This is a nanobody design against a bacterial cytoplasmic protein, with residues numbered sequentially along each chain.

Target sequence: MINHFEEAHRFSRFNRKSLESDSTCGCFYCIEIYHPEKIDDWADEDENTAICPYCGIDSVIGESSGYPITKEFLKSMHEVWF

Starting nanobody: QVQLQESGGGLVQAGGSLRLSCAASGRTDSINYMGWFRQAPGTEREFVAAIRTSSGRTYYADSVKGRFTISIDKAKNTVYLQMNSLKPEDTAVYYCAARDPSARRGGEFYWGQGTQVTVSS

This is the structural model for those sequences.
Amino acid sequence: MINHFEEAHRFSRFNRKSLESDSTCGCFYCIEIYHPEKIDDWADEDENTAICPYCGIDSVIGESSGYPITKEFLKSMHEVWF
Amino acid sequence: QVQLQESGGGLVQAGGSLRLSCAASGRTDSINYMGWFRQAPGTEREFVAAIRTSSGRTYYADSVKGRFTISIDKAKNTVYLQMNSLKPEDTAVYYCAARDPSARRGGEFYWGQGTQVTVSS
């Protein structure tokens, strides 16, 4: 059975375009929540995947994912993926 | 396979300094991120500092900014953590971590065995 915390991970890759229209995003490694304007580094050759400006890991999801950007949700993702 | 070996931990008085080293060996070609995490007894492992190896960009937890400096010697595949103005709350086992972006899951971090840092008052 796929749970929301596993399914939400797909929104942490190739997310530049959707993050540009979001007002809230968060990192599910370090649990920081912030405005996507804070993102100033992008992974891969095409630079389409966000890198967390606080811990440097490509584990950022935004509100456009449809998942709640809360400390509780991000911590639960952390437990699944880290 | 990547192996990480930490060194440089020890006992130091508050206000003192230590320099940690982490040497990476094995298949290091695809490593794009190396850093330090720490864990005190009864707490979760927490981020301390990291460097993205291609860009040289550095990242620090708020609790260590201005006191700790991460650097890399790419020729030796070795990262360093210079820890200054040490406080008792910095006491922890410090783990080196490296990330291979070709791995598909969160287990893609490689971890060292850890080195103890103890800061006495």

Nothing described here has been made or tested in a lab: the structures and the binding outcomes alike are computed predictions.

Problem: Does A50Y/R52K weaken the interaction between the binder and the target? Both positions sit in the nanobody's second binding loop, CDR2. In the starting design, A50 makes only slight contact with the target's C55. R52 lies against target I51, and its side chain hydrogen-bonds to the backbone of target G56.

Solution: Yes, the predicted interaction becomes far weaker. The model no longer settles on a believable way for this mutant to dock, so there are no new contacts to interpret. One possibility is that a bulky tyrosine doesn't fit where a small alanine sat, but the pair can't tell us which mutation matters. The starting design remains the best design so far.

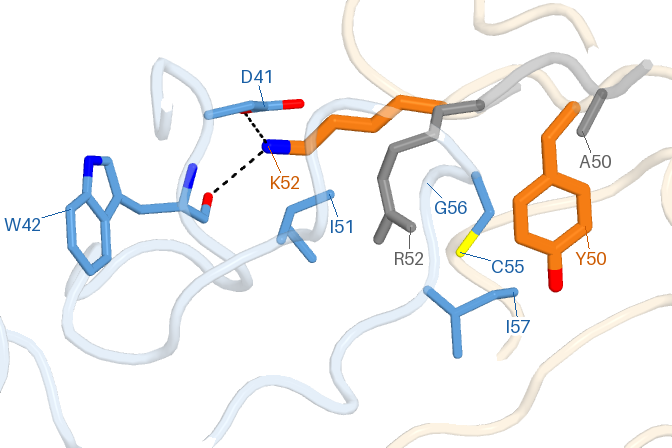
A50Y/R52K, with the old side chains in gray, the new ones in orange and the target's D41, W42, I51, C55, G56 and I57 in blue. These views use one predicted model apiece and draw its polar contacts as dashes; the discussion ignores those that don't recur across predictions.

Problem: I am working through a panel of designs and would really appreciate your view: does R57N/G106P make the binder stick better to the target? R57, in CDR2, forms a salt bridge with target D40. G106, in the third loop, CDR3, just grazes target W81.

Solution: Yes, predicted binding improves. N57 gives up the salt bridge and hydrogen-bonds to target D41 instead. P106 now rests against target H9, F28 and W81, and the binder's F47 gains contact with target Y29. The extra nonpolar surface of proline beside those rings probably helps, though the two mutations aren't separated. Both are carried forward in the new best design so far.

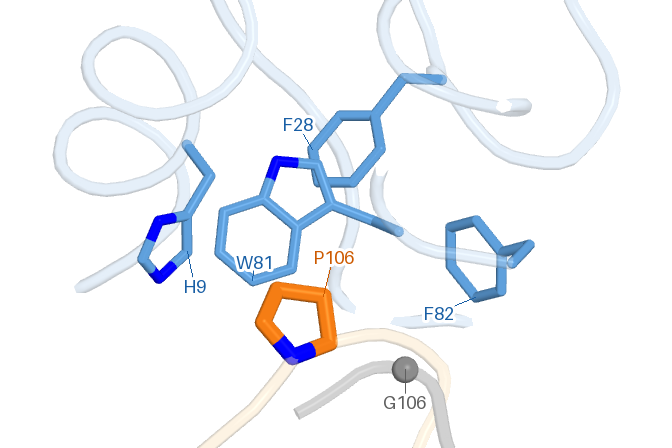
G106P, shown beside the target's H9, F28, W81 and F82.

Problem: Is binding impaired by R99Y? R99 is a CDR3 residue, and in the best design so far it forms a salt bridge with target D58.

Solution: Yes, the model expects it to be impaired. Y99 has only a glancing contact with D58. Elsewhere, the binder's F47 loses its contact with target Y29, and P106 loses F28. The likely reason is charge: tyrosine can't replace arginine's positive partner for the acidic D58. R99 stays.

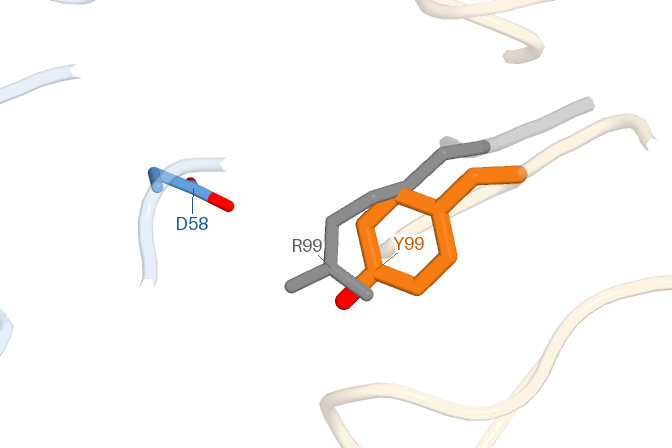
R99Y, next to the target's D58.

Problem: What's the binding verdict on Y59R? Y59, in CDR2, hydrogen-bonds to target D41 and lies across target P53, Y54, C55 and G56.

Solution: Unfavorable: weaker binding is predicted. R59 does find new partners, with salt bridges to target D40 and D41 and a side-chain hydrogen bond to the backbone of P53. But of the old packing, only P53 remains, and the binder's F47 also loses target Y29. It seems the added charge doesn't repay the loss of the tyrosine's broad aromatic surface. Y59 is kept.

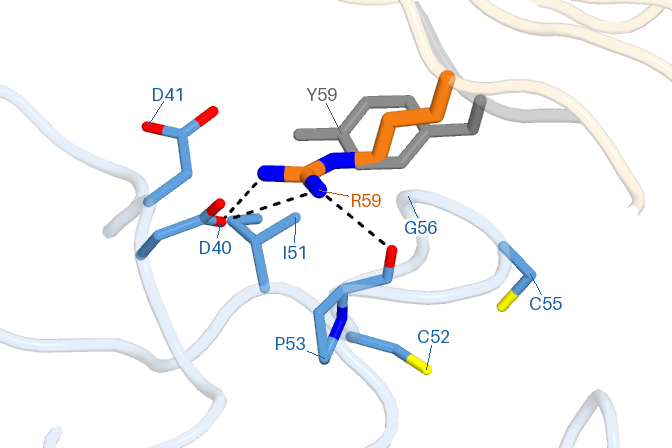
Y59R, with the target's D40, D41, I51, C52, P53, C55 and G56.

Problem: Does Y33L/N57D weaken the interaction between the binder and the target? Y33, in the first loop, CDR1, packs against target G56 and I57, and its side chain hydrogen-bonds to the backbone of C55. N57, in CDR2, hydrogen-bonds to target D41.

Solution: Yes, and by a wide margin in the predictions. No dependable docked arrangement emerges, so the contacts can't explain the drop directly. Both changes look unhelpful on paper: leucine has no hydroxyl with which to hydrogen-bond, and an aspartate at 57 would bring negative charge toward the acidic D41. Which one dominates is unknown. The best design so far is unchanged.

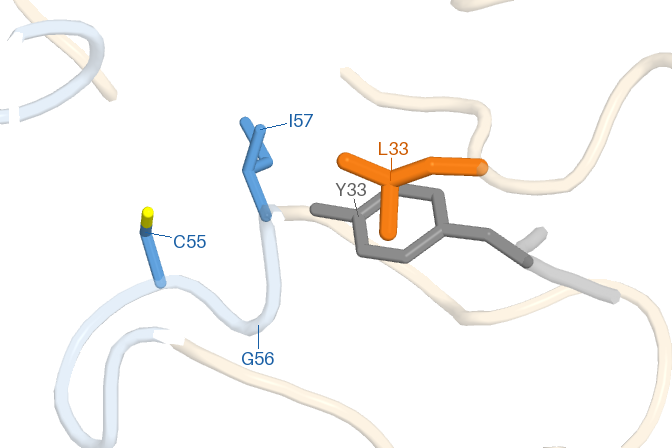
Y33L, near the target's C55, G56 and I57.

Problem: I have another mutant from the panel and would value your opinion: does R105Y make the binder stick better to the target? R105 is in CDR3, where its side chain lies against target W81.

Solution: Yes, predicted binding improves. Y105 still lies against W81, and the backbone of the binder's F47 gains a hydrogen bond to target Y29. A plausible reason is that an aromatic ring suits a tryptophan neighbor better than a charged arginine does. R105Y joins R57N/G106P in the new best design so far.

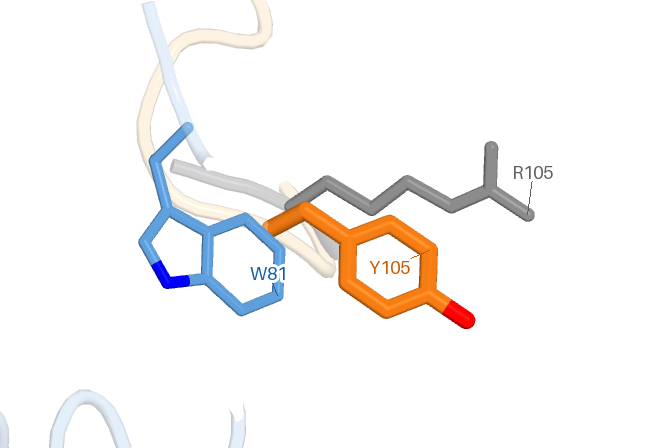
R105Y, against the target's W81.

Problem: Is binding impaired by Y33D/R104S? Y33 in CDR1 still packs on target G56 and I57 and hydrogen-bonds to the backbone of C55. R104, in CDR3, has only a light contact with target R13.

Solution: Yes, severely impaired, according to the model. The mutant has no docked arrangement worth trusting, so its contacts say little. Replacing a large aromatic ring with a small, charged aspartate is a reasonable suspect, given how much Y33 touches, but R104S changed at the same time. Neither mutation is kept.

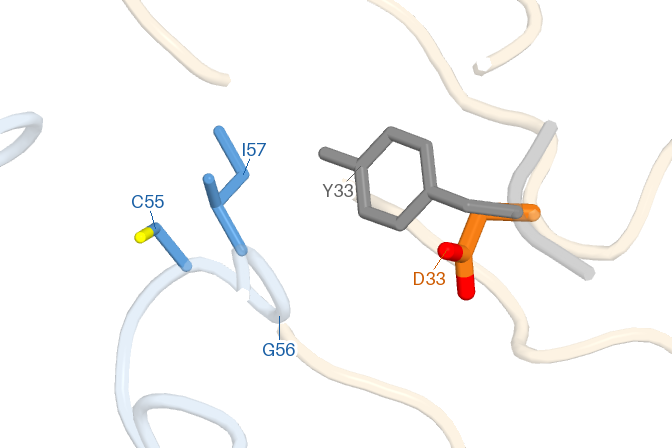
Y33D, near the target's C55, G56 and I57.

Problem: What's the binding verdict on N57Y/P106L? N57, in CDR2, hydrogen-bonds to target D41. P106, in CDR3, packs against target H9, F28, W81 and F82.

Solution: Unfavorable: binding is predicted to be far weaker. Y57 lies against D41 without the hydrogen bond, while L106 has no lasting contact with the target at all. The binder's F47 also loses both its packing on target Y29 and its backbone hydrogen bond to it. Losing the contacts around P106 probably contributes, but the pair doesn't isolate it. The best design so far stands.

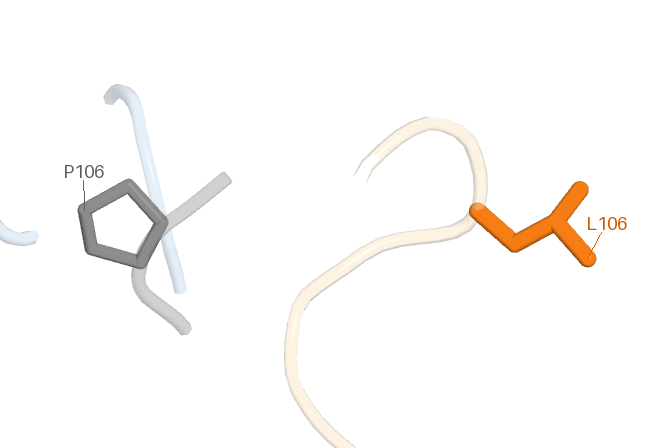
P106L, with the old binder laid onto the new pose and no target residue close enough to be drawn.

Problem: Does Y33D/F109Y weaken the interaction between the binder and the target? Y33 in CDR1 has the same contacts as before, with target C55, G56 and I57. F109, near the end of CDR3, packs on target I57 and F82.

Solution: Yes, the interaction is predicted to weaken. D33 keeps no stable contact with the target, and Y109 only brushes I57. The binder's Y59 also loses target Y54, although Y105 picks up H9. The likely cost is lost packing around I57, to which both positions contributed. Y33 and F109 stay.

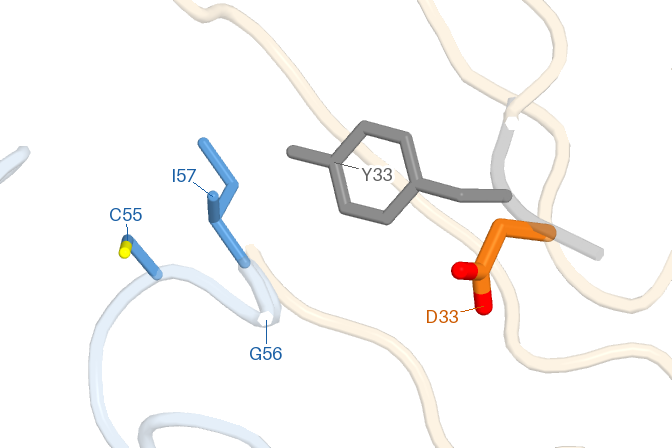
Y33D, near the target's C55, G56 and I57.

Problem: Here is one more I'd like your view on: does R99K/F109W make the binder stick better to the target? Both residues are in CDR3. R99 forms a salt bridge with target D58, and F109 packs on target I57 and F82.

Solution: No, predicted binding stays roughly where it was. K99 keeps the salt bridge with D58. W109 still packs on I57 but not on F82, and the backbone hydrogen bond from the binder's F47 to target Y29 is lost. Both swaps preserve the basic character of the side chain, positive at 99 and aromatic at 109, which may be why so little changes. With no gain, the mutations aren't carried forward.

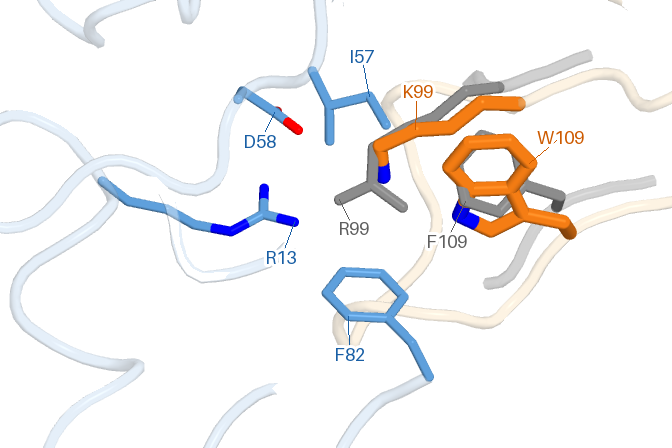
R99K/F109W, with the target's R13, I57, D58 and F82.

Problem: Is binding impaired by R52S? R52, in CDR2, packs on target I51 and uses its side chain to hydrogen-bond to the backbone of G56.

Solution: No, it's preserved in the predictions. S52 drops both of those contacts but hydrogen-bonds to target D41. That new polar contact may offset the loss, which would suggest arginine's length isn't essential here. The best design so far keeps R52.

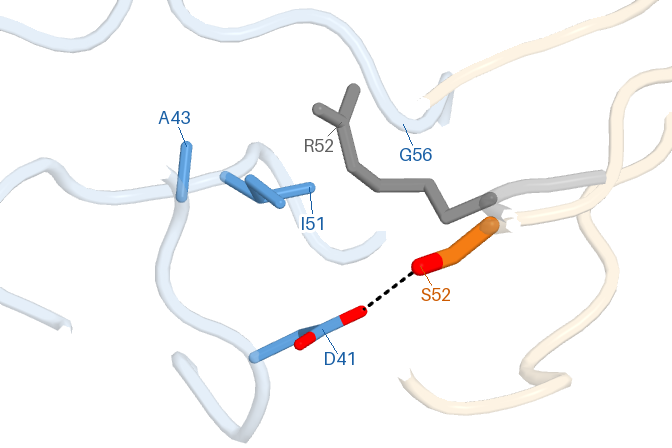
R52S, with the target's D41, A43, I51 and G56.

Problem: What's the binding verdict on Y33N? This mutation is made alone. Y33, in CDR1, packs on target G56 and I57 and hydrogen-bonds to the backbone of C55.

Solution: Unfavorable: the model predicts weaker binding. N33 still makes a side-chain hydrogen bond, now to the backbone of G56, but the packing is gone. This points to the tyrosine's aromatic surface, and not just its polar group, as the valuable part. Y33 stays.

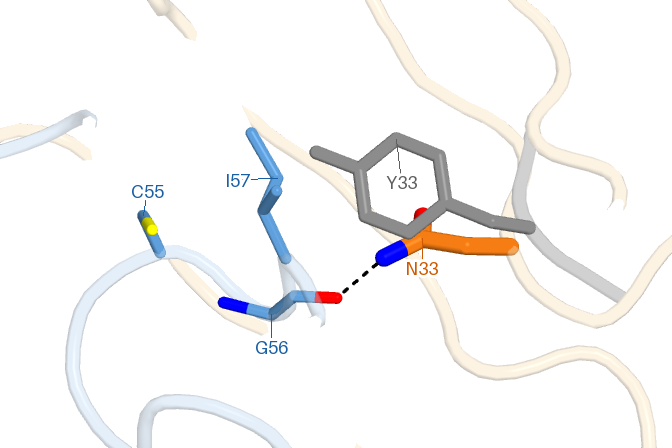
Y33N, near the target's C55, G56 and I57.

Problem: Does N32K/R104K weaken the interaction between the binder and the target? N32, in CDR1, sits at the edge of contact with target A43. R104, in CDR3, does the same with target R13.

Solution: No, the predicted interaction tightens. Yet K32 has no lasting contact, and K104 only skims target H9 and R13. The one clear gain is a hydrogen bond from the backbone of the binder's P101 to R13. These contacts don't fully explain the improvement, nor do they show which lysine matters. Both are carried forward in the new best design so far.

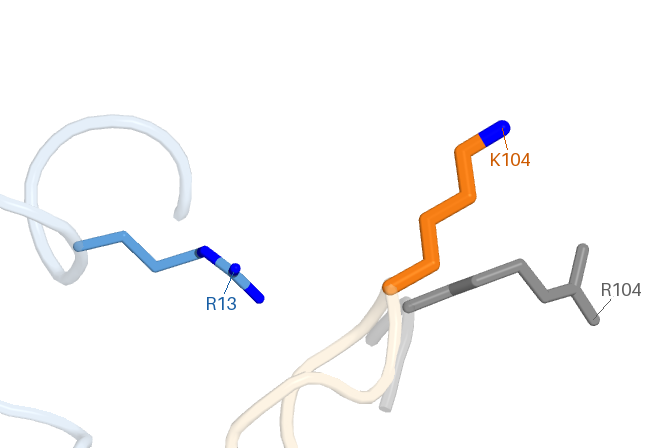
R104K, beside the target's R13.

Problem: I'd appreciate your thoughts on this mutant too: does S54R/S55K make the binder stick better to the target? The two serines are neighbors in CDR2. S54 has no stable contact with the target, while S55 hydrogen-bonds to target D41.

Solution: No, it makes predicted binding worse. R54 still finds no partner. K55 forms salt bridges with target D41 and E47 and hydrogen-bonds to the backbone of W42. On contacts alone this looks like a gain, so they don't explain the result. Both serines stay.

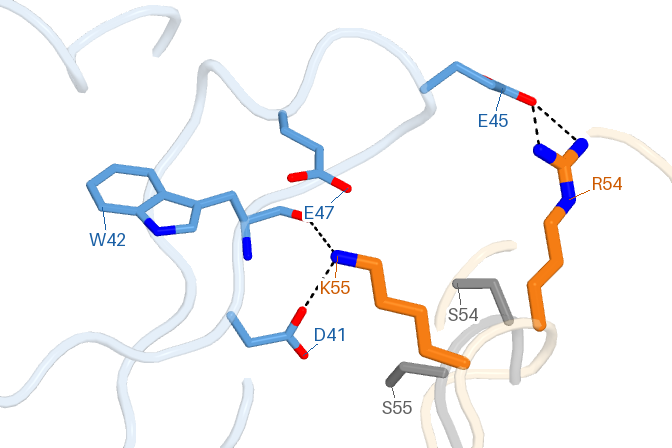
S54R/S55K, with the target's D41, W42, E45 and E47.

Problem: Is binding impaired by S55K on its own? S54 is left alone this time, and S55 starts from its hydrogen bond to target D41.

Solution: Yes, the prediction is again weaker binding. K55 forms salt bridges with D41 and E47, but the binder's Y33 loses its hydrogen bond to the backbone of C55, and the binder's E44 comes near target E79, which has the same charge. Those side effects may outweigh the new salt bridges. S55 is kept.

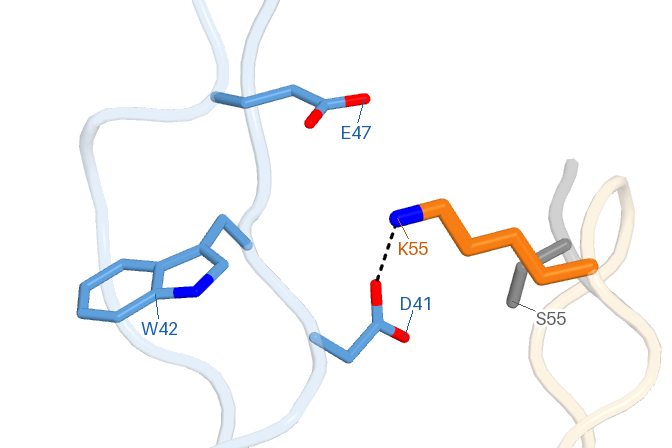
S55K, with the target's D41, W42 and E47.

Problem: What's the binding verdict on R52L/R99H? In the best design so far, R52 in CDR2 forms a salt bridge with target D41 and packs on I51. R99 in CDR3 forms its salt bridge with target D58.

Solution: Unfavorable: much weaker binding is predicted. The model offers no reliable docked arrangement, so the new contacts can't be read. Leucine can't form a salt bridge and histidine is a less dependable positive charge than arginine, so both acidic partners may be poorly served. The pair doesn't show which loss counts more.

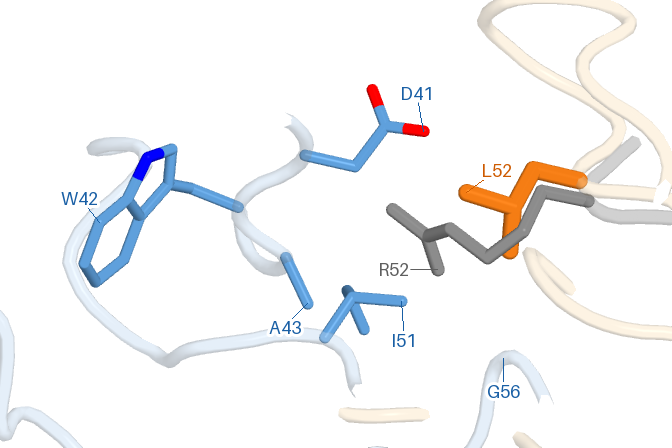
R52L, with the target's D41, W42, A43, I51 and G56.

The overall best is therefore the design carrying R57N, G106P, R105Y, N32K and R104K. It is predicted to bind far better than the starting nanobody, with moderate confidence in the modelled interface.

Final nanobody: QVQLQESGGGLVQAGGSLRLSCAASGRTDSIKYMGWFRQAPGTEREFVAAIRTSSGNTYYADSVKGRFTISIDKAKNTVYLQMNSLKPEDTAVYYCAARDPSAKYPGEFYWGQGTQVTVSS

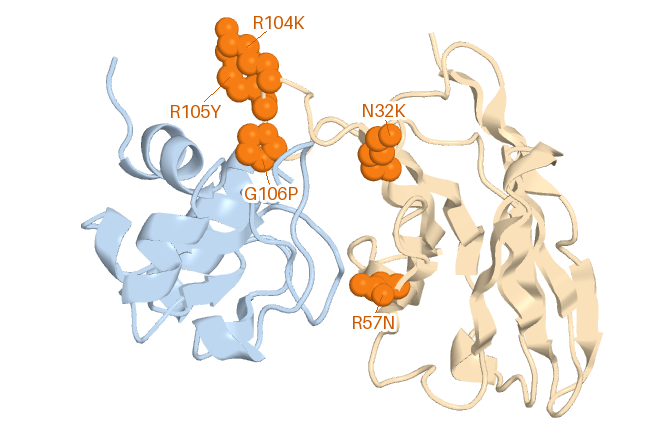
The whole final complex, with the target in pale blue, the binder in pale orange and the side chains that differ from the start as orange spheres.

What does this target want from a binder? The predictions favor aromatic side chains over its C55 to I57 stretch. Y33 is the clearest case: asparagine alone weakens binding there, and leucine and aspartate fare no better in combinations. Y59 also earns its place, since arginine's extra salt bridges don't compensate for it. At 109, an aromatic residue facing I57 and F82 looks sensible; tryptophan is tolerated alongside R99K, while tyrosine was tried only with the damaging company of Y33D.

Opposite D58, position 99 needs a positive charge. Arginine works, lysine appears to be an acceptable substitute, and tyrosine is worse. Near W81, the predictions favor tyrosine at 105, and probably proline at 106, though proline arrived together with R57N.

Around D41, more charge isn't automatically better. Small, polar S55 is preferred to lysine, and N57 belongs to an improved pair. R52 can become serine with little change, while its lysine and leucine versions were tested only in pairs. The lysines at 32 and 104 are worth keeping together, but the reason is unclear. Above all, avoid trading well-packed aromatic surface for a new salt bridge or hydrogen bond.